# Shaping a nanobody against an Omnitrophota ribonuclease

The starting design is a 125-residue nanobody that sits against a largely helical surface of a ribonuclease from unclassified Candidatus Omnitrophota.

Target sequence: MIVGVDEAGRGPLAGCVVACALYIKDKRKIINPELPKISSDYGYFRGSGKLIVKDSKKLSPLQREITFEQFRENTVFSVGLATPKEIDRLNILKATFVAFERAIAGLLKSYPRLKRADFIIDGNRFSTNIPIKYQCVVKADESVLEAAFASIVAKLFRDYLMGVADMCFPEWDFMKHKGYPTQEHIDIIEKYSLCPLHRRSFAPCHPEKGHTTNQRR

Starting nanobody: DVQLVESGGGLVNPGGSLRLSCAASGRTVSDLAVGWFRQAPGKEREFVVAIAWQDLIYDAVSLEGRFTISRDNAKNTVYLQINSLRPEDTAVYYCASKVNGPLNGPLSEANFDYWGQGTLVTVSS

Predicted structure:
């Protein structure tokens, strides 16, 4: 039994880091068994159409949704997150570990037999007091199918949460940049300063730059 | 579809407390993002606070510590607790929800999809 663990949102200036822990119930239902090598371009074929499962960073929003719909019933997963305040208090590395632990703990609460699984953590660092067997694999989302699916789920959840953020704080246009440090986002921060979702420990959100926390009037 | 009904508004003294309720039907509140907005006389509607999946809170005024959102899944209801009420909190309070939860379709470009009729909170001066 393999559980893949990955996150989305380490780089943004705003919003949560989101993690997913995911198990595939029946790998025989994955179409394209002749491409077992995991690369930057996966295949997940369905019907007469051809659907390629890629690294979540390379898929369009619609491709991620279509891919998720094809695997959701054949998987069990849990999502965990760490908030901007937790990121500022801990730092991004430790907050990512907290998000991983929350995802893993939620999965084990719902599916206790997975405590015997091998956990593949995307990246080069993780530590936890959760009594699991784990290893870190750099770019696991490119080499381990469970981690690739976990990366898609984490990105979909984070994009959903940034969509809610856009509705709550429309001045910052989170739907477009998802909180990433694009020139547009930086220009908006210079114009409107920060919203409550900004990670104040990240440059350019640092308090020494004189920013205030604002909301729509 | 989703229907939202606010209740709990009324006249209160400054410094008092009030709990507003947003009862949902048609969908389970644990699958929704639910937000509170308010509109004071002569002003535009403004965002107050929202709760989303896994009790993630989006908070416009939490720095004051007076507005707290919570969810009761058994009653399918979202609450807004308002403490230390001030005259400037006088407004019609609306709850709203986004239909699409995590992982169920494209991200909406629109604001919240469903709105209650509102409940009036009046803080005496």
């Amino acid at each position: 039994m393999i559980v893949g663990v990955d996150e989305a949102g380490r780089g943004p200036l705003a919003g949560c880091v989101v993690a997913c822990a995911l198990y595939i119930k029946d790998k025989r239902k994955i179409i394209n068994p002749e491409l077992p090598k995991i690369s930057s371009d996966y295949g997940y074929f369905r019907g007469s159409g051809k659907l390629i499962v890629k690294d979540s960073k390379k898929l369009s929003p619609l491709q991620r949704e279509i891919t998720f719909e094809q695997f959701r019933e054949n998987t069990v997963f849990s999502v965990g997150l760490a908030t901007p305040k937790e990121i500022d208090r801990l730092n991004i590395l430790k907050a990512t570990f907290v998000a991983f632990e929350r995802a893993i703990a939620g999965l084990l609460k719902s599916y206790p037999r997975l405590k015997r699984a091998d956990f593949i953590i995307d990246g080069n660092r993780f530590s936890t007091n959760i009594p699991i067997k784990y290893q870190c694999v750099v770019k696991a989302d490119e080499s381990v199918l469970e981690a690739a699916f976990a990366s898609i789920v984490a990105k979909l959840f984070r994009d959903y949460l940034m969509g809610v953020a856009d509705m709550c704080f429309p001045e910052w246009d989170f739907m477009k940049h998802k909180g990433y440090p694009t020139q547009e986002h930086i220009d908006i921060i210079e114009k409107y300063s920060l919203c409550p979702l900004h990670r104040r420990s990240f440059a350019p959100c640092h308090p020494e730059k004189g920013h205030t926390t604002n909301q729509r009037r | 579809d989703v229907q939202l009904v606010e209740s709990g508004g009324g006249l209160v003294n400054p410094g008092g407390s009030l709990r507003l309720s947003c009862a949902a039907s048609g969908r389970t509140v644990s699958d929704l993002a639910v937000g509170w907005f308010r509109q004071a006389p002569g002003k535009e509607r403004e965002f107050v606070v929202a709760i989303a999946w896994q009790d993630l809170i989006y908070d416009a005024v939490s720095l004051e510590g007076r507005f707290t959102i919570s969810r009761d899944n058994a009653k399918n209801t979202v609450y807004l607790q308002i403490n230390s009420l001030r005259p400037e909190d006088t407004a019609v309070y609306y709850c709203a929800s986004k239909v699409n939860g995590p992982l169920n379709g494209p991200l909406s470009e629109a604001n919240f999809d469903y709105w209650g009729q509102g409940t009036l909170v009046t803080v005496s001066s």

All structures and binding effects described here are computed, not measured. Numbering runs sequentially along each chain, without an antibody scheme.

The binder's CDR2 reaches from the target strand at V79 to a hydrophobic patch around target V164, C168 and L197. CDR3 covers target F157, Y160 and M167 along a helix, while binder framework residue F47 rests on target C168 and F169.

## Q54→A/P106→N/N111→E/F112→Y

Binder Q54 hydrogen-bonds to the target's V79 backbone, P106 grazes target E65, and N111 and F112 meet target M167, the former only lightly. What happens when they become alanine, asparagine, glutamate and tyrosine?

Predicted affinity falls sharply, and the starting design remains the current lead. The variant cannot be placed reliably, so contacts offer no explanation, although alanine cannot make glutamine's side-chain hydrogen bond.

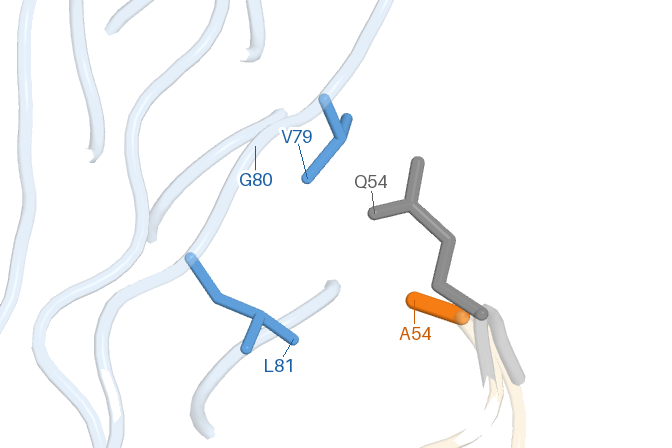
Q54→A laid onto the earlier pose, with the old side chain gray, the new one orange and target V79, G80 and L81 blue. Here and below, any dashes link polar atoms that lie close in one sampled model; the text counts only contacts that most of the models share.

## K98→F/L107→Y

Binder K98 lies against target Y160 and M167, and binder L107 also touches Y160. How do aromatic rings fare at these positions?

The variant is predicted to bind better and becomes the current lead. F98 keeps lysine's partners and adds target V164, whereas Y107 leaves Y160 and only brushes target E65. The gain plausibly comes from F98 covering more nonpolar surface, though neither swap is tested alone.

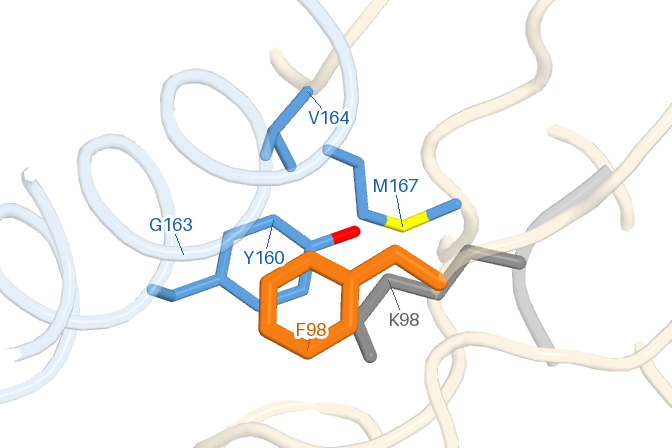
K98→F beside target Y160, G163, V164 and M167.

## W53→F/Y107→L

Binder W53 rests on target V79 and F157, while Y107 hardly reaches target E65. What follows from a smaller ring at 53 and a return to leucine at 107?

The modelled interface improves, and both swaps carry forward. F53 keeps tryptophan's partners, and binder L56 gains target L81. L107 regains target Y160 and hydrogen-bonds through its backbone to E65. Either swap may let its loop settle more closely.

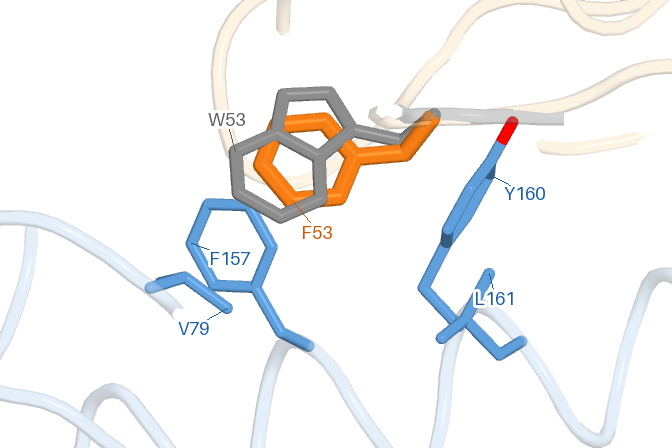
W53→F among target V79, F157, Y160 and L161.

## D59→V/N100→H/G101→D/L107→I

Binder D59 skims target F169 and P196. Binder N100 and L107 lean on target Y160, which G101 just reaches. Does this surface suit valine at 59, histidine at 100, aspartate at 101 and isoleucine at 107?

The calculation strongly disfavors the set. H100 only grazes Y160, binder F98 and I107 lose it, and the backbone bond to target E65 gives way to simple packing. Despite a new salt bridge from binder E64 to target K85, the loosening around Y160 probably dominates.

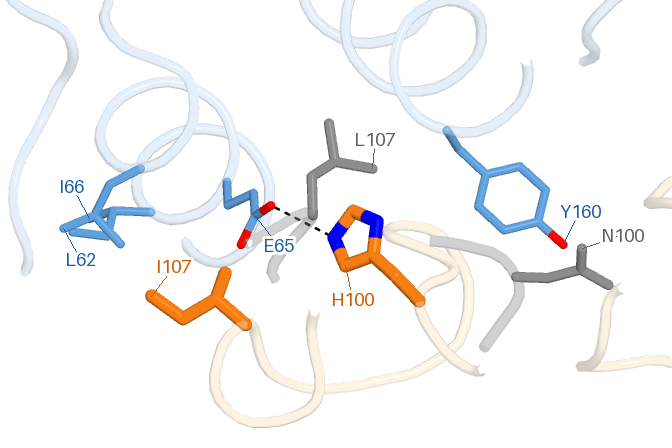
L107→I and N100→H near target E65 and Y160, with the old binder laid onto the new pose.

## F98→I/G101→D/L103→F/G105→W

Binder F98 spans the target helix from Y160 to M167, and G101 brushes Y160. Binder L103 touches target F157 and bonds through its backbone to target R72, while G105 has no lasting partner. What do isoleucine, aspartate, phenylalanine and tryptophan, respectively, do here?

They are predicted to weaken binding. I98 retains only target V164, F103 keeps the backbone bond but loses F157, and neither D101 nor W105 settles on the target. The variant seems to give up useful packing while adding bulk that finds no partner.

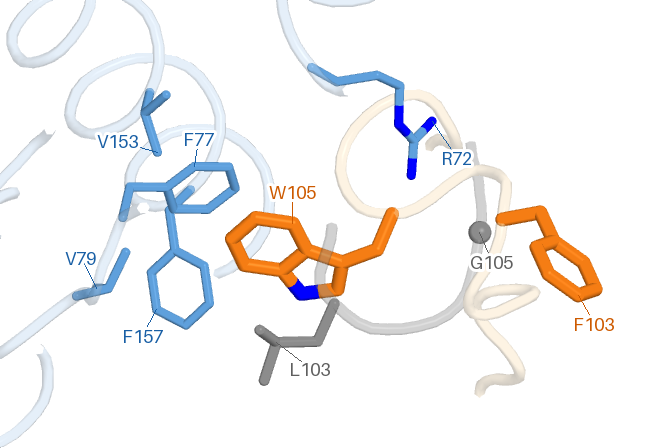
L103→F and G105→W with target R72, F77 and F157, the old binder laid onto the new pose.

## Y58→I/S108→R

Binder Y58 hydrogen-bonds to the target's L161 backbone and nestles among target V164, A165, C168, F169 and L197. Binder S108 grazes target E65. How does the interface respond to isoleucine at 58 and arginine at 108?

The modelled interface deteriorates badly. I58 reaches only F169 and L197. New backbone bonds, from R108 to E65 and from binder A33 to target Y160, apparently cannot replace the tyrosine's ring and hydroxyl.

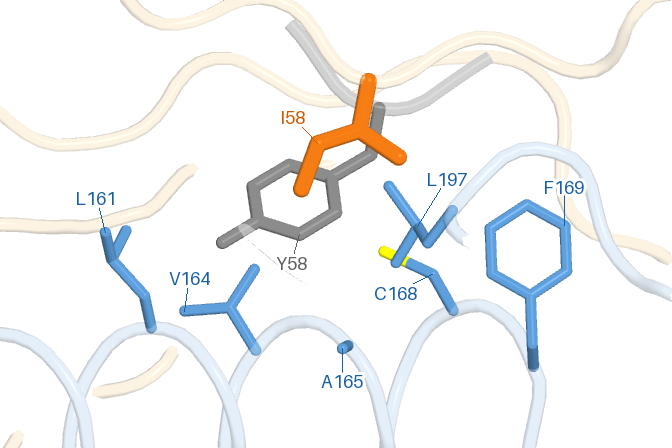
Y58→I amid target L161, V164, C168, F169 and L197.

## F53→W/Y58→F

Binder F53 sits on target V79 and F157, and Y58 bonds to the target's L161 backbone. What if both stay aromatic, as tryptophan and phenylalanine?

Predicted affinity drops steeply. W53 adds target Y160, and F58 keeps most of its packing but loses the hydrogen bond and target F169. The missing hydroxyl may matter, but so may the bulkier ring at 53.

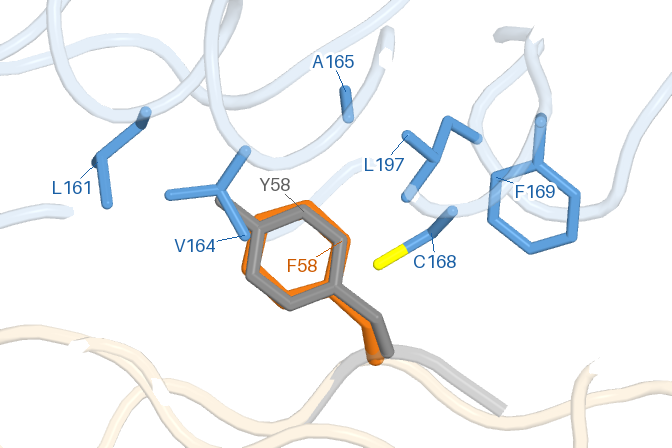
Y58→F with target L161, V164, A165, C168 and F169.

## Y58→L/G105→D/L107→Y/F112→Y

Binder Y58 fills the patch around target V164, G105 lacks a steady contact, L107 meets target E65 and Y160, and F112 covers target M167. Where do leucine, aspartate and two tyrosines take the design?

This variant is predicted to bind far worse. No dependable binding arrangement emerges, so the loss cannot be traced to particular contacts.

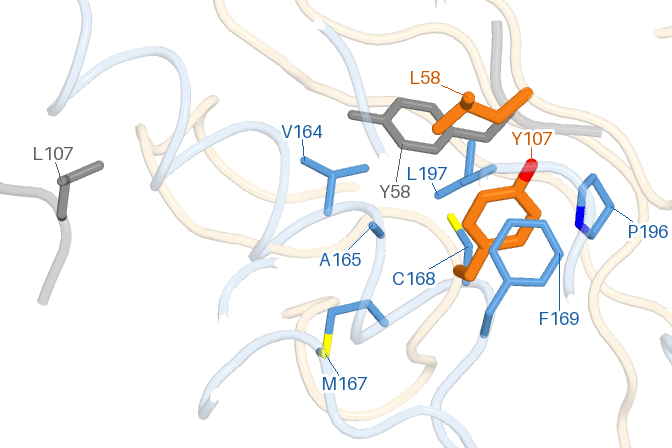
Y58→L and L107→Y laid onto the earlier pose, with target V164, M167, C168 and L197.

## F53→Y/L107→P/S108→G/N111→L

Binder F53 contacts target V79 and F157, and L107 holds target E65 and Y160. Binder S108 and N111 lightly touch target E65 and M167, respectively. What comes of tyrosine at 53 together with proline, glycine and leucine in CDR3?

Predicted binding weakens greatly. Y53 loses V79, and P107, lacking an amide hydrogen, merely rests against E65. G108 takes over the backbone bond and L111 finds target M175, but these likely fail to repay the lost packing on V79 and Y160.

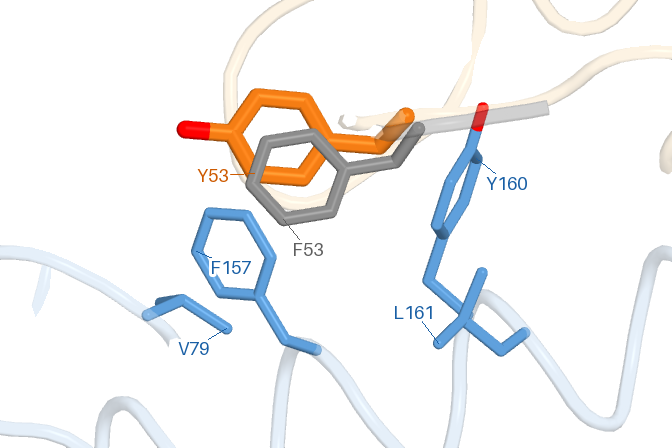
F53→Y beside target V79, F157, Y160 and L161.

## Q54→I/Y58→W

Binder Q54 and Y58 hydrogen-bond to the target backbone at V79 and L161. What is the effect of putting isoleucine and tryptophan in their places?

The pair is heavily disfavored by the calculation, which yields no trustworthy placement. Chemistry suggests possible causes: isoleucine's side chain cannot hydrogen-bond, and tryptophan may fit poorly in tyrosine's space.

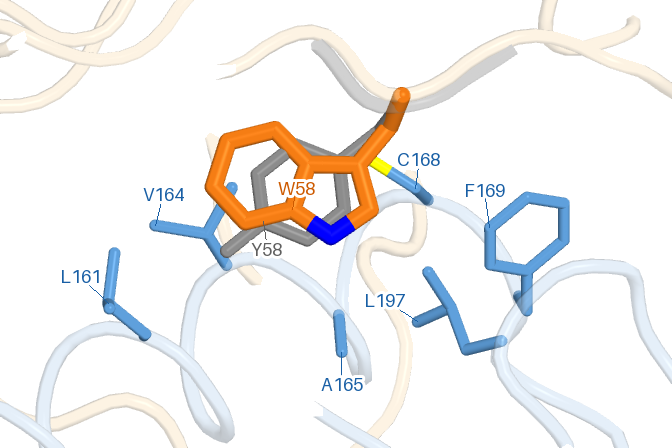
Y58→W laid onto the earlier pose, among target L161, V164, C168 and L197.

## F98→K/G101→P/P102→F/P106→S

Binder F98 lies along target Y160, G163, V164 and M167. Binder P102 touches target F68, L156, F157 and Y160 and bonds to target R72, while G101 and P106 only skim the surface. How does CDR3 fare with lysine at 98, proline at 101, phenylalanine at 102 and serine at 106?

Predicted affinity rises, making this the current lead. K98 covers the same helix residues, presumably with its long hydrocarbon stem. P101 takes over Y160 and the backbone bond to R72, F102 lies against F68, L156 and F157, and S106 remains peripheral. Binder F37 gains target M167 and C168, although L56 and Y58 shed some contacts. Proline may brace the loop while phenylalanine fills the hydrophobic patch, but their contributions cannot be separated from the other swaps.

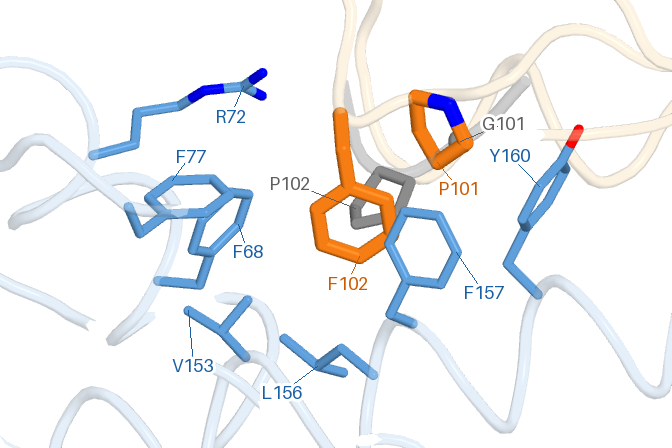
P102→F and G101→P with target F68, R72, L156, F157 and Y160.

## L56→W/K98→Y

Binder L56 touches target C16, and K98 stretches from target Y160 to M167. What changes with tryptophan at 56 and tyrosine at 98?

The modelled interface deteriorates markedly. W56 shifts to target L81 and T83, Y98 misses M167, and binder P101 loses its bond to target R72. Binder F53 also loses L81, suggesting that the larger rings displace their neighbors.

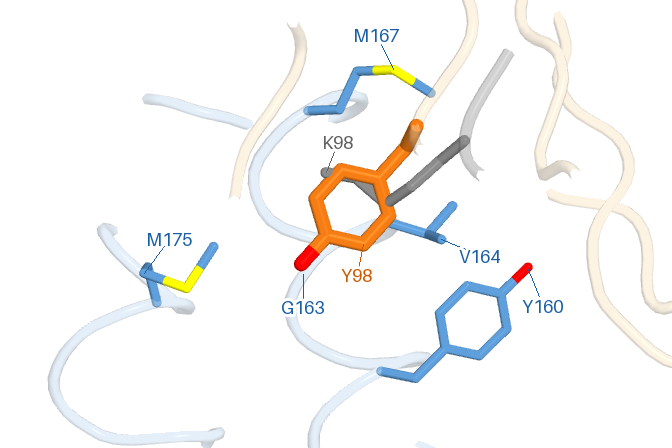
K98→Y near target Y160, G163, V164 and M167.

## Y58→L/L107→E

In the current lead, binder Y58 contacts target V164, C168 and L197, while L107 lies on target E65, F68 and E69. How are leucine at 58 and glutamate at 107 received?

The variant is predicted to bind much worse. L58 keeps only L197, and E107 brings a negative charge close to E65. Lost packing and charge repulsion probably both contribute.

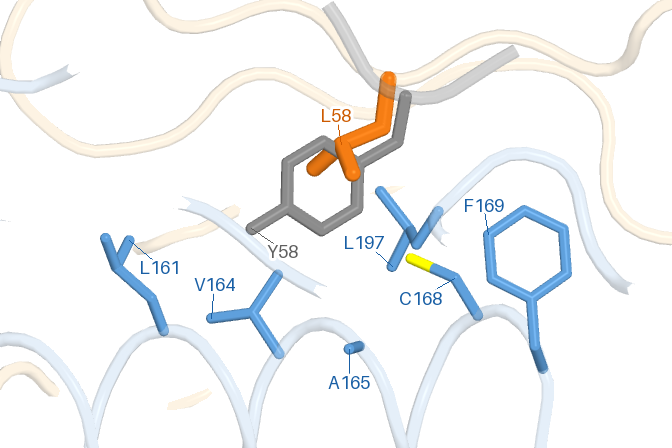
Y58→L amid target V164, C168, F169 and L197.

## A33→T/Y58→F

Binder A33 and Y58 both touch target V164. What results when position 33 gains a hydroxyl, as threonine, and position 58 gives one up, as phenylalanine?

Predicted affinity falls a long way. T33 hydrogen-bonds to target Y160 and F58 stays well packed, but binder N100 loses Y160, F37 loses target C168, and the bond to target R72 moves from binder P101 to F102. These contacts do not clearly explain so large a drop, especially as Y58 shows no hydrogen bond in the current lead.

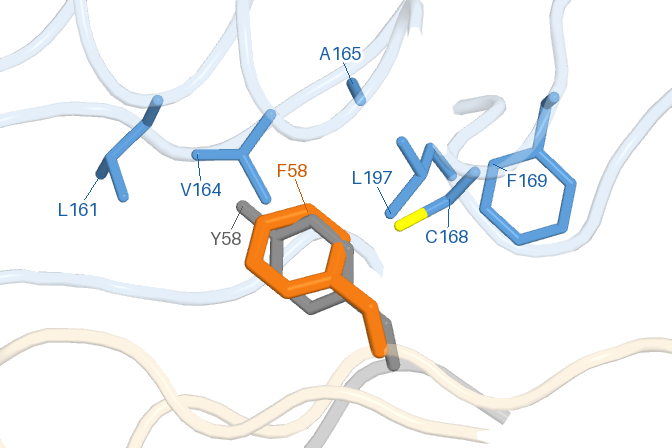
Y58→F beside target V164, A165, C168 and L197.

## The resulting design

The best design carries W53→F/G101→P/P102→F/P106→S relative to the start. It is predicted to bind far better, with a confidently modelled interface.

Final nanobody: DVQLVESGGGLVNPGGSLRLSCAASGRTVSDLAVGWFRQAPGKEREFVVAIAFQDLIYDAVSLEGRFTISRDNAKNTVYLQINSLRPEDTAVYYCASKVNPFLNGSLSEANFDYWGQGTLVTVSS

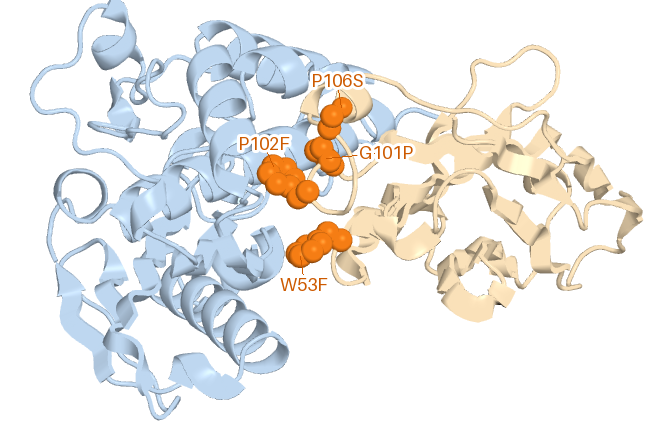
The whole final complex, with the target pale blue, the binder pale orange and side chains that differ from the start as orange spheres.

## What this target wants

The predictions favor broad nonpolar coverage of the target helix from L156 to C168, with hydrogen bonds to target R72 and the V79 backbone alongside. Because swaps always come in groups, preferences at single positions are inferences.

In the binder's CDR2, the favored set is phenylalanine at 53, a hydrogen-bonding glutamine at 54, leucine at 56 and tyrosine at 58. Every variant replacing Y58, even with another aromatic, is predicted to bind far worse. Framework F37 and F47 extend the coverage around target C168.

In CDR3, the calculation accepts lysine or phenylalanine at 98, reaching from target Y160 to M167. It favors proline at 101 followed by phenylalanine against target F68, L156 and F157, with leucine at 107. The predictions argue against an acidic side chain beside target E65, against bulk that displaces neighbors, and against trading established packing on target Y160 or V79 for scattered new contacts.